# Mutating a minibinder against an N-acetyltransferase

Target, an N-acetyltransferase from the Alteromonas/Salinimonas group: MILTIRPEQPADISPIREVVKQAFHHAEHTNQREHAIVDALREAKELYLSRVAERDGQMIGHIAVCRIHISHGHKGWFGIGPVSVIPEYQGKGGGSRLIQSTLEQLEESGAKGCVLVGDPAYYTRFGFEQVNSLTFSGIPQGYFLARSFGKGFPKGEVSYPAAFGSSDKAV

Starting binder, 64 residues: MLKEEYLRVLEELMSLNPNFFGAAVAATEIQRLLRAGDTEKLAEFYRRMIEEFRREIERLRAAQ

Predicted structure:
Amino acid sequence: MILTIRPEQPADISPIREVVKQAFHHAEHTNQREHAIVDALREAKELYLSRVAERDGQMIGHIAVCRIHISHGHKGWFGIGPVSVIPEYQGKGGGSRLIQSTLEQLEESGAKGCVLVGDPAYYTRFGFEQVNSLTFSGIPQGYFLARSFGKGFPKGEVSYPAAFGSSDKAV
Amino acid sequence: MLKEEYLRVLEELMSLNPNFFGAAVAATEIQRLLRAGDTEKLAEFYRRMIEEFRREIERLRAAQ
Repeated sequence: MILTIRPEQPADISPIREVVKQAFHHAEHTNQREHAIVDALREAKELYLSRVAERDGQMIGHIAVCRIHISHGHKGWFGIGPVSVIPEYQGKGGGSRLIQSTLEQLEESGAKGCVLVGDPAYYTRFGFEQVNSLTFSGIPQGYFLARSFGKGFPKGEVSYPAAFGSSDKAV
Repeated sequence: MLKEEYLRVLEELMSLNPNFFGAAVAATEIQRLLRAGDTEKLAEFYRRMIEEFRREIERLRAAQ
């Protein structure tokens, strides 16, 4: 499958919202907050990277990267997510291409590393691992993962931007 | 303990849906409430999330 991966443009905002909705849609009664988080990060100027995957002019995937805070002032760390591929193209390498291309972009930009919440069985192939020095309260052991682009990991508590949550709504 | 129950229920949910993005959202709100020192709202948030996660577990298992 031939994909073009490129930065978000202003005209992509509505198509991105639809891609994220479709990627996380399980049933009509499922809470679909993932697209709202991408919108909120953009409005708050916390969306550090926003990149789309296209096939034959069709947007089939999207990846968001935000700045994160690590206690004690460690800089150069980012949070990945959501990573979205529309159902028709899931399991065909689109998500892997988005992740790999974005990790390359982050490293080239001078980032020190990144974190995510996700499946360790999937993300270890991209160099993500659980590290004891980084904590994110409220996530079960093994599902908060980090990758360093250098030699090691800072010690601290990770915080995502406030745009991620402040709602009393169920997720 | 509410925190321990929350983590146990969320871990069960993530075993069924390992990329459950709602986990990061819930954790962010927990951090905000902890920093605010709002123990009553934190306890209520844990109770609501446990209830929601249990409903989602039931939905996922019914779809298997």

The binder's first helix lay along the target's Gly138–Pro140 loop and Tyr143. Its second helix crossed a largely hydrophobic patch including target Ile37, Val117, Phe136 and Phe164, then reached the polar edge at Glu157 and Ser159. Its third helix approached target Asp168.

Nothing here was measured: all structures and outcomes are computed predictions. Each design was made from, and compared with, the best so far, called the reference.

## E29D/R48L

E29D/R48L probably made no difference to binding. In helix 2, binder Glu29 had sat near the like charge of target Asp168, while the shorter Asp29 hydrogen-bonded to target Ser166. In helix 3, Leu48 gave up the salt bridge from Arg48 to target Asp168. Gain and loss may have cancelled, and the starting binder stayed the reference.

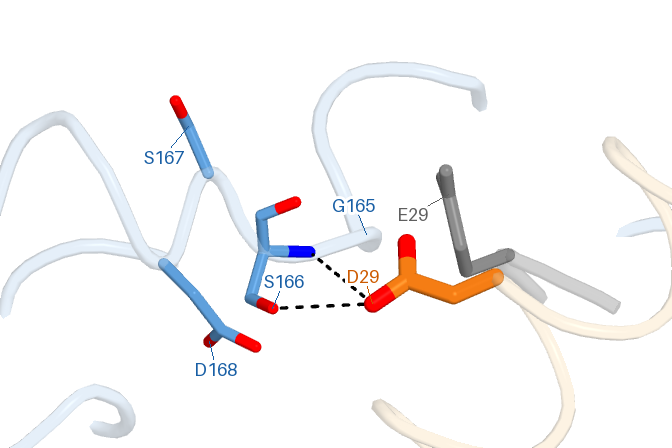
E29D near target Ser166 and Asp168, with the old side chain gray, the new one orange and target residues blue. Dashes in these pictures mark polar contacts in a single prediction; some don't hold up in repeat predictions, and the text doesn't count them.

## Q31K/M49R

With Q31K/M49R in place, the binder appeared to match the reference in predicted binding. Lys31 in helix 2 turned glutamine's hydrogen bond with target Glu157 into a salt bridge and bonded to Ser159, but left Phe136. Arg49 paired with target Asp168, where methionine had made no lasting contact. Meanwhile binder Tyr6 and Arg35 lost their hydrogen bonds, perhaps offsetting the new charge pairs. Neither mutation was kept.

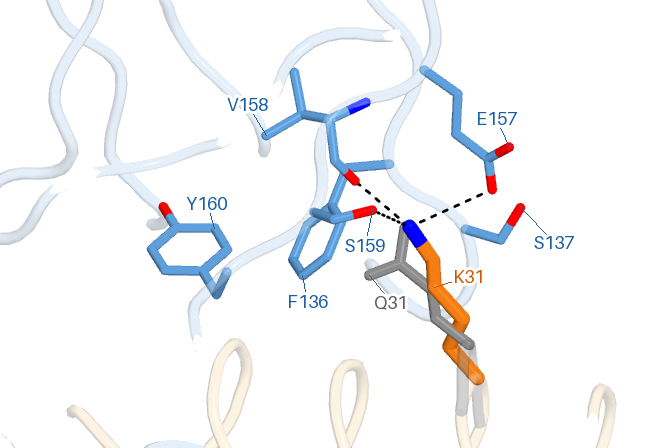
Q31K beside target Phe136, Glu157, Val158 and Ser159.

## Y6L/M14F

Y6L/M14F, both in helix 1, was expected to come out level with the reference. Leu6 lacked the hydroxyl that let tyrosine bond to the backbone of target Gly138. Phe14 kept methionine's contact with target Tyr143 but traded Pro140 for Gly118 and Asp119. Binder Leu10 and Glu11 also left Pro140 as contacts formed elsewhere, and this rearranged interface was not adopted.

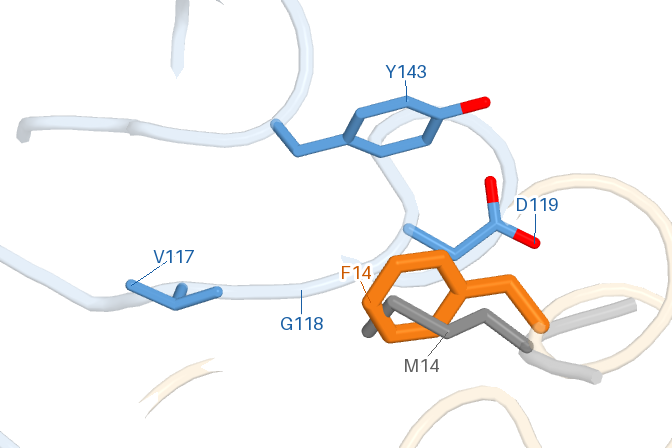
M14F near target Gly118, Asp119 and Tyr143, with the old binder laid onto the new pose.

## M14L/M49K

M14L/M49K probably left binding unchanged. Leu14 covered target Pro140 and Tyr143 much as methionine had. Lys49 in helix 3 added a salt bridge to target Asp168, while binder Tyr6 lost its hydrogen bond. As with Arg49, the extra charge pair brought no net gain, possibly because water competes well for surface charges. The reference stood.

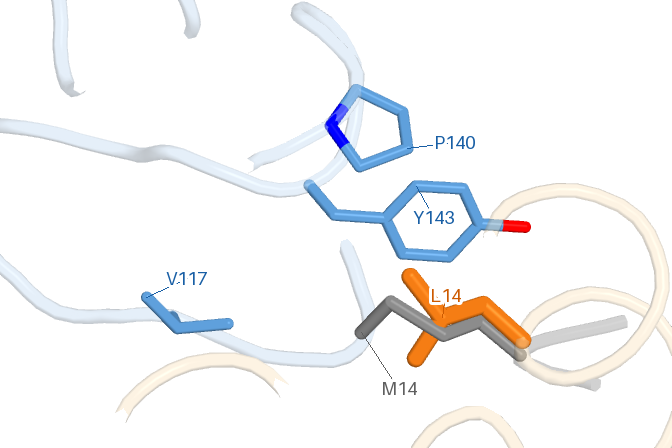
M14L beside target Val117, Pro140 and Tyr143.

## E29I/R32W

Carrying E29I/R32W, the binder appeared to fall far below the reference in predicted binding, and was dropped. Glu29 had been near target Asp168, and Arg32 had no stable partner. The mutant could not be placed reliably, so contacts offer no explanation. Two hydrophobic replacements for charged residues may have suited this part of helix 2 poorly.

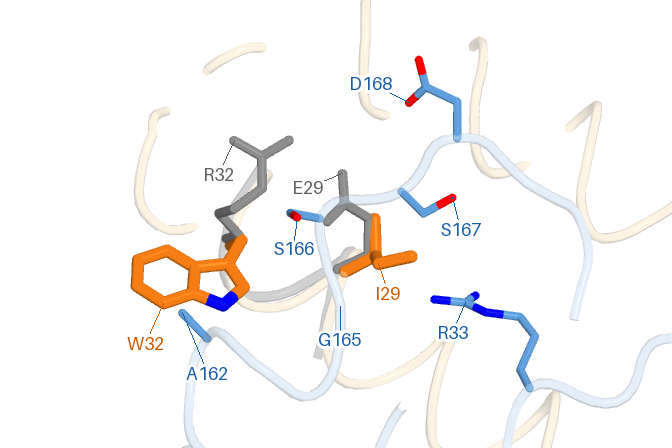
E29I/R32W near target Arg33, Ser166 and Asp168, with the variant laid onto the earlier design's pose.

## M14F/N19E

M14F/N19E was predicted to finish far behind the reference and was discarded. Phe14 retained target Pro140 and Tyr143 and added Val117. In the binder's first loop, Glu19 hydrogen-bonded to target Tyr123, which asparagine had only grazed. These contacts do not explain the drop. Since Phe14 had been tolerated alongside Y6L, suspicion fell on the new charge at 19, though it was never tried alone.

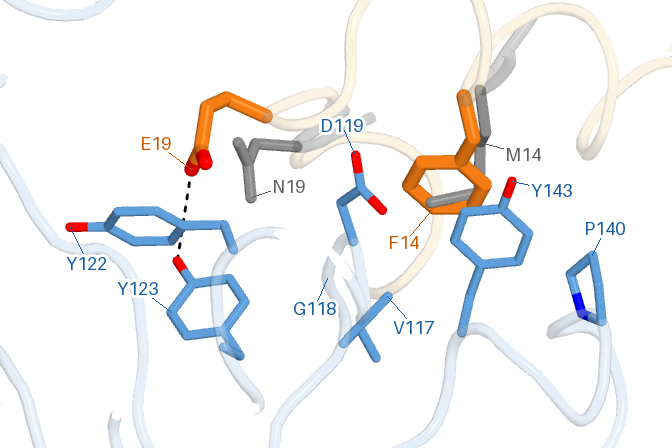
M14F/N19E among target Val117, Tyr123, Pro140 and Tyr143.

## L10W/V25R

L10W/V25R probably impaired binding. Trp10 spread beyond leucine's partner, target Pro140, to Val117, Ile139 and Tyr143. Arg25 kept valine's contact with target Ile37, reached Phe164 and paired with Asp168, but also lay against the positive Arg33. Binder Tyr6, Leu7 and Glu11 lost packing against the target loop, suggesting that the added bulk displaced helix 1. The pair was set aside.

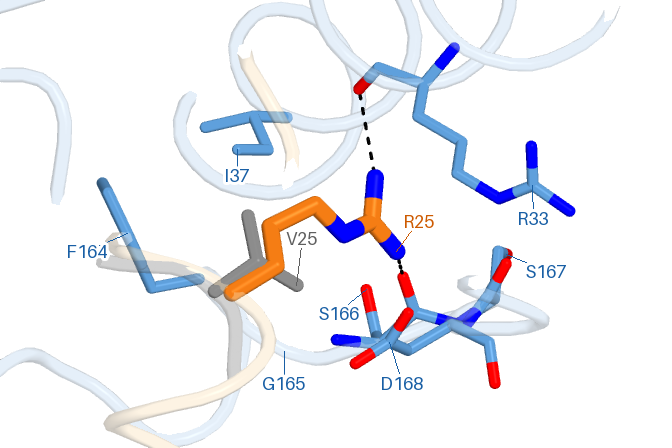
V25R among target Arg33, Ile37, Phe164 and Asp168.

## E11A/M14L

With E11A/M14L, the binder appeared to outbind the reference in the model, and became the new reference. Ala11 kept glutamate's contact with target Pro140 and added Tyr143, while Leu14 touched both and gained Val117. Nearby, binder Ser15 hydrogen-bonded to target Tyr143, and binder Asn19 to the backbone of target Val83.

M14L had been neutral alongside M49K, which pointed to E11A or the combination. Replacing a long, charged side chain plausibly let helix 1 settle against the nonpolar rings.

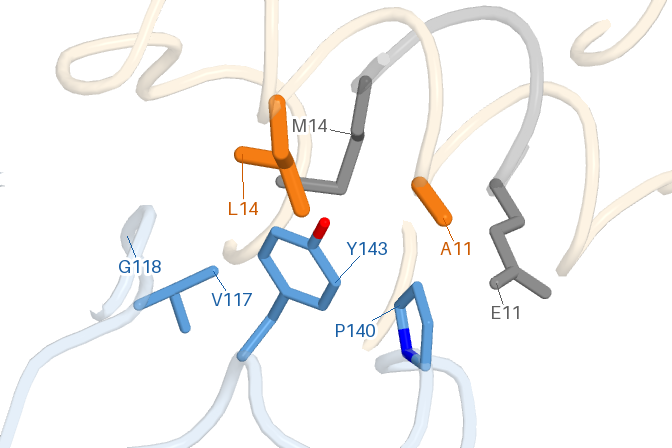
E11A/M14L against target Val117, Pro140 and Tyr143.

## N17F/A27V

N17F/A27V was expected to trail the reference and was not kept. In the binder's loop, Phe17 reached target Phe24 and His26, where asparagine had no regular contact. In helix 2, Val27 added target Ser137 to alanine's contacts with Phe136, Gly138 and Ile139. However, binder Ala11 and Ser15 lost target Tyr143, and Leu14 lost Val117. Either larger residue could have pried helix 1 from its seat.

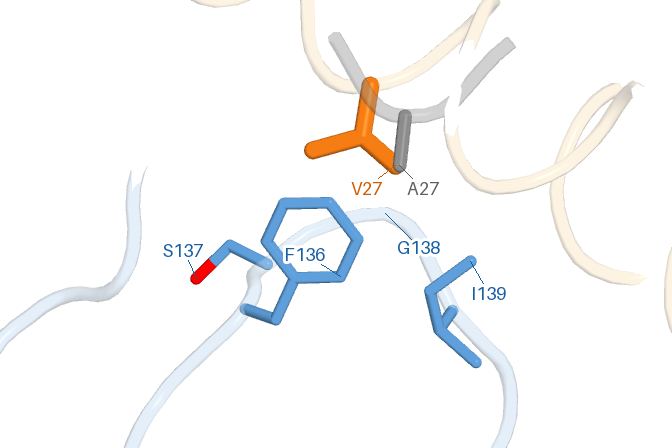
A27V against target Phe136, Ser137, Gly138 and Ile139.

## R48V/R59E

R48V/R59E probably had no real effect on binding. Both helix 3 arginines had only skimmed the target in the reference. Val48 now touched target Val171 and Glu59 touched target Ala27, while binder Arg35 paired with target Glu157. These peripheral changes apparently counted for little, and the reference was unchanged.

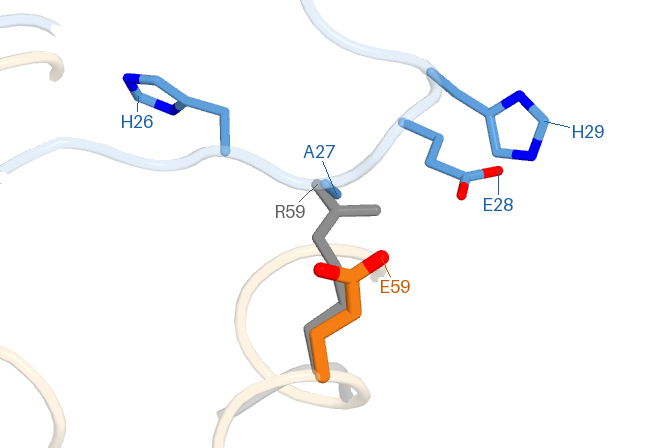
R59E beside target His26, Ala27 and Glu28.

## P18D/A24T

Given P18D/A24T, the binder appeared to beat the reference in predicted binding, and replaced it. Asp18 in the loop stayed against target Tyr122 and added Asp119, though proline's backbone hydrogen bond to Tyr123 was no longer seen. In helix 2, Ala24 had touched only target Phe164, whereas Thr24 also met Phe136 and Tyr160. Filling that aromatic pocket seemed a likelier benefit than bringing two aspartates together, but the mutations were not separated.

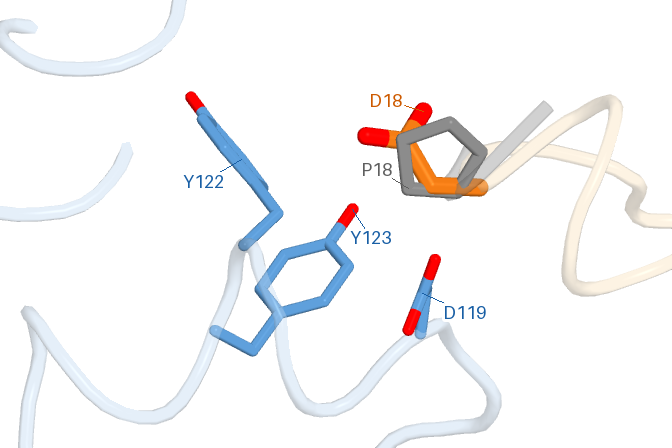
P18D near target Asp119, Tyr122 and Tyr123.

## Y6E/D18M

Y6E/D18M was predicted to land far behind the reference and was rejected. It removed binder Tyr6 from target Gly138, and binder Asp18 from target Asp119 and Tyr122. No trustworthy pose emerged to show what the replacements did. Leucine at 6 and proline at 18 had been tolerated earlier, so the new charge or the longer methionine may have mattered more than the lost contacts.

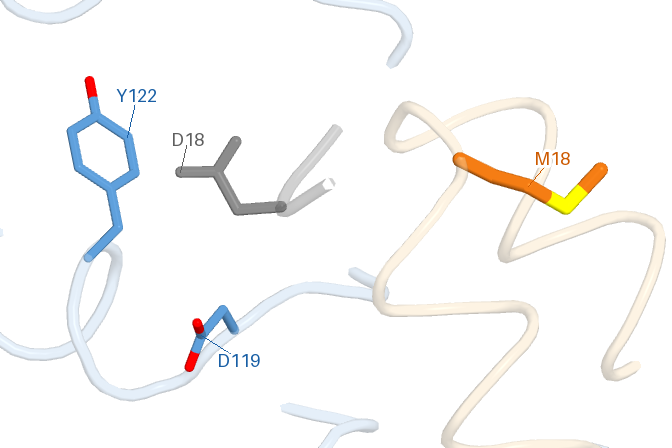
D18M near target Asp119 and Tyr122, with the variant laid onto the earlier design's pose.

## L7W/T28L

L7W/T28L probably weakened binding. Leu7 had lain along target Gly138, Ile139 and Pro140, but tryptophan kept only Pro140. Leu28 in helix 2 retained threonine's contact with target Phe164, exchanging Gly165 for Phe136 and Tyr160. The binder shifted, with Tyr6 leaving target Gly138 and Ala11 leaving Pro140. One or both replacements were presumably too large, and neither was carried forward.

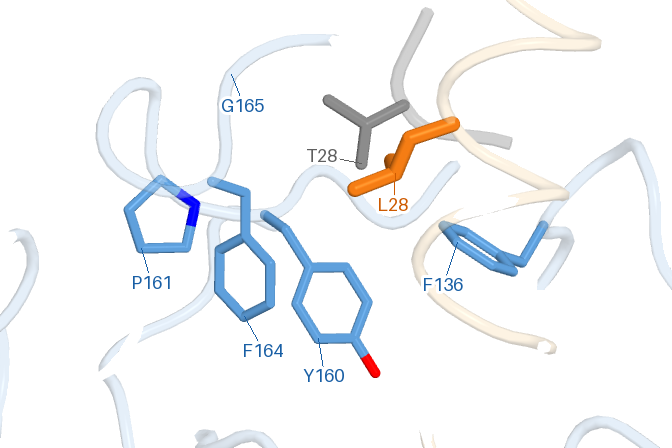
T28L among target Phe136, Tyr160, Phe164 and Gly165.

## A23I/E52Y

With A23I/E52Y, the binder appeared to underperform the reference by a wide margin in the model, so both were dropped. Ile23 in helix 2, like alanine, only brushed target Val117 and Ile139. Tyr52 in helix 3 grazed target His29, where glutamate had no settled contact. Binder Tyr6 and Asn19 lost their hydrogen bonds to the target backbone, but that hardly accounts for so large a drop.

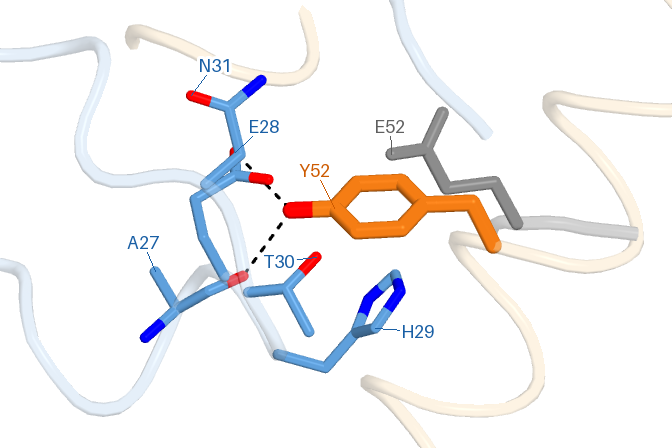
E52Y near target Glu28, His29 and Thr30.

## F21P/A27G

F21P/A27G was expected to come out ahead, and became the reference. Pro21 kept phenylalanine's contacts with target Glu34 and Pro82, gave up Ile37, Gly81 and Phe164, and gained Phe24. Gly27 only skimmed the target loop around Phe136 and Gly138, on which alanine had rested.

Lighter contacts do not by themselves explain the gain. Proline suits the start of a helix, as here in helix 2, and either smaller residue might have eased crowding. That would fit the setback with Val27, although neither position was changed alone.

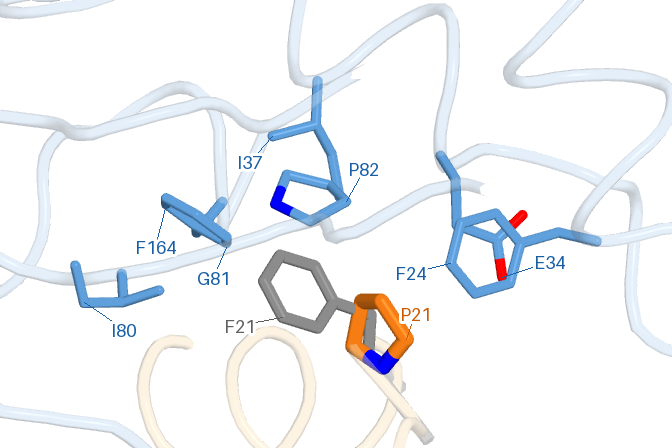
F21P among target Phe24, Glu34, Ile37, Pro82 and Phe164.

## F45Y/R59Y

F45Y/R59Y probably neither helped nor hurt binding. Tyr45 lost phenylalanine's contact with target Ala170. Tyr59 stayed against target His26 but gave up arginine's hydrogen bond to it and the contact with target Ala27. These helix 3 interactions thus looked dispensable, and the reference remained.

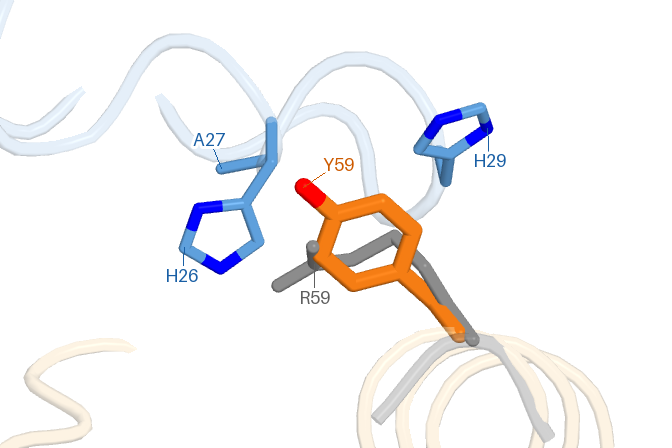
R59Y beside target His26, Ala27 and His29.

## L10M/L14R

With L10M/L14R in place, the binder appeared to bind far more weakly than the reference in the prediction, and the pair was discarded. It adopted a different pose, in which Met10 no longer held target Pro140. Arg14 abandoned leucine's site on target Val117, Pro140 and Tyr143 and ended up near the like charge of target Arg33. Since methionine, leucine and phenylalanine had all occupied that site, a charge there was the likelier cause.

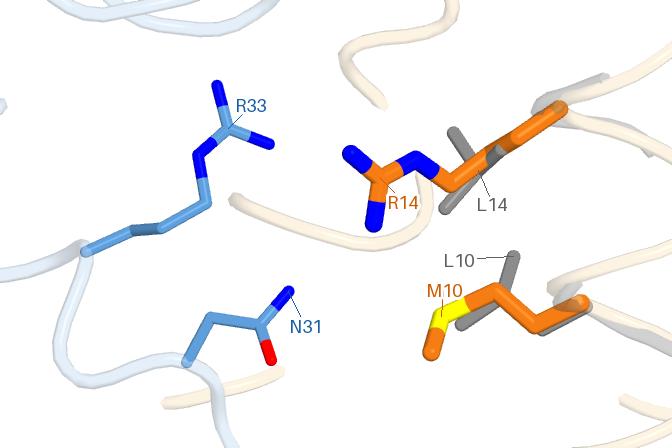
L10M/L14R with target Asn31 and Arg33, the old binder laid onto the new pose.

## The overall best

The best design carried E11A/M14L/P18D/F21P/A24T/A27G. It was predicted to bind far better than the starting binder, with a confidently modelled interface.

Final sequence: MLKEEYLRVLAELLSLNDNFPGATVAGTEIQRLLRAGDTEKLAEFYRRMIEEFRREIERLRAAQ

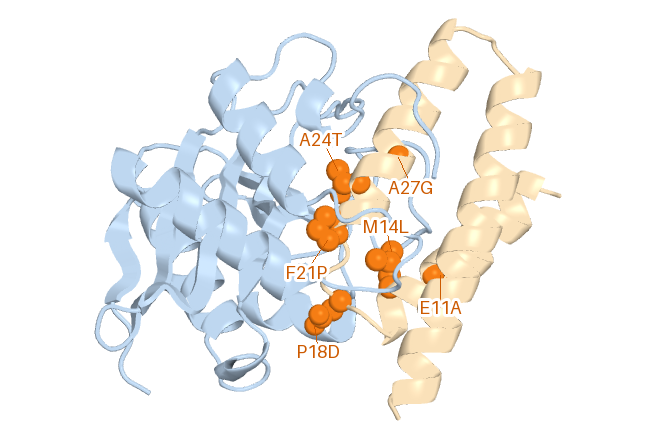
The whole final complex, with the target pale blue, the binder pale orange and side chains that differ from the start as orange spheres.

## What this target wants from a binder

The predictions favored compact, nonpolar side chains on helix 1. Binder Leu7, Leu10, Ala11 and Leu14 covered the target surface formed by Val117, Ile139, Pro140 and Tyr143, with Tyr6 and Ser15 supplying hydrogen bonds at its edges. In the following loop, binder Asp18 rested on target Tyr122, and the neutral Asn19 bonded to the backbone of target Val83.

On helix 2 they favored small residues: proline at 21 against target Phe24 and Pro82, threonine at 24 among target Phe136, Tyr160 and Phe164, and glycine at 27. Binder Val25 and Thr28 completed the cover over Phe164, while polar Gln31 and Arg35 met target Glu157 and Ser159. Helix 3 tolerated changes at 45, 48, 49 and 59, and extra salt bridges to target Asp168 brought no predicted advantage.

Because mutations came in pairs, the warnings are tentative. The predictions argued against new charges at binder positions 6, 14, 19 and 25, and against hydrophobic replacements at 29 and 32 together. They also disfavored extra bulk at 7, 10, 17, 18, 23, 27, 28 or 52, even where it added contacts.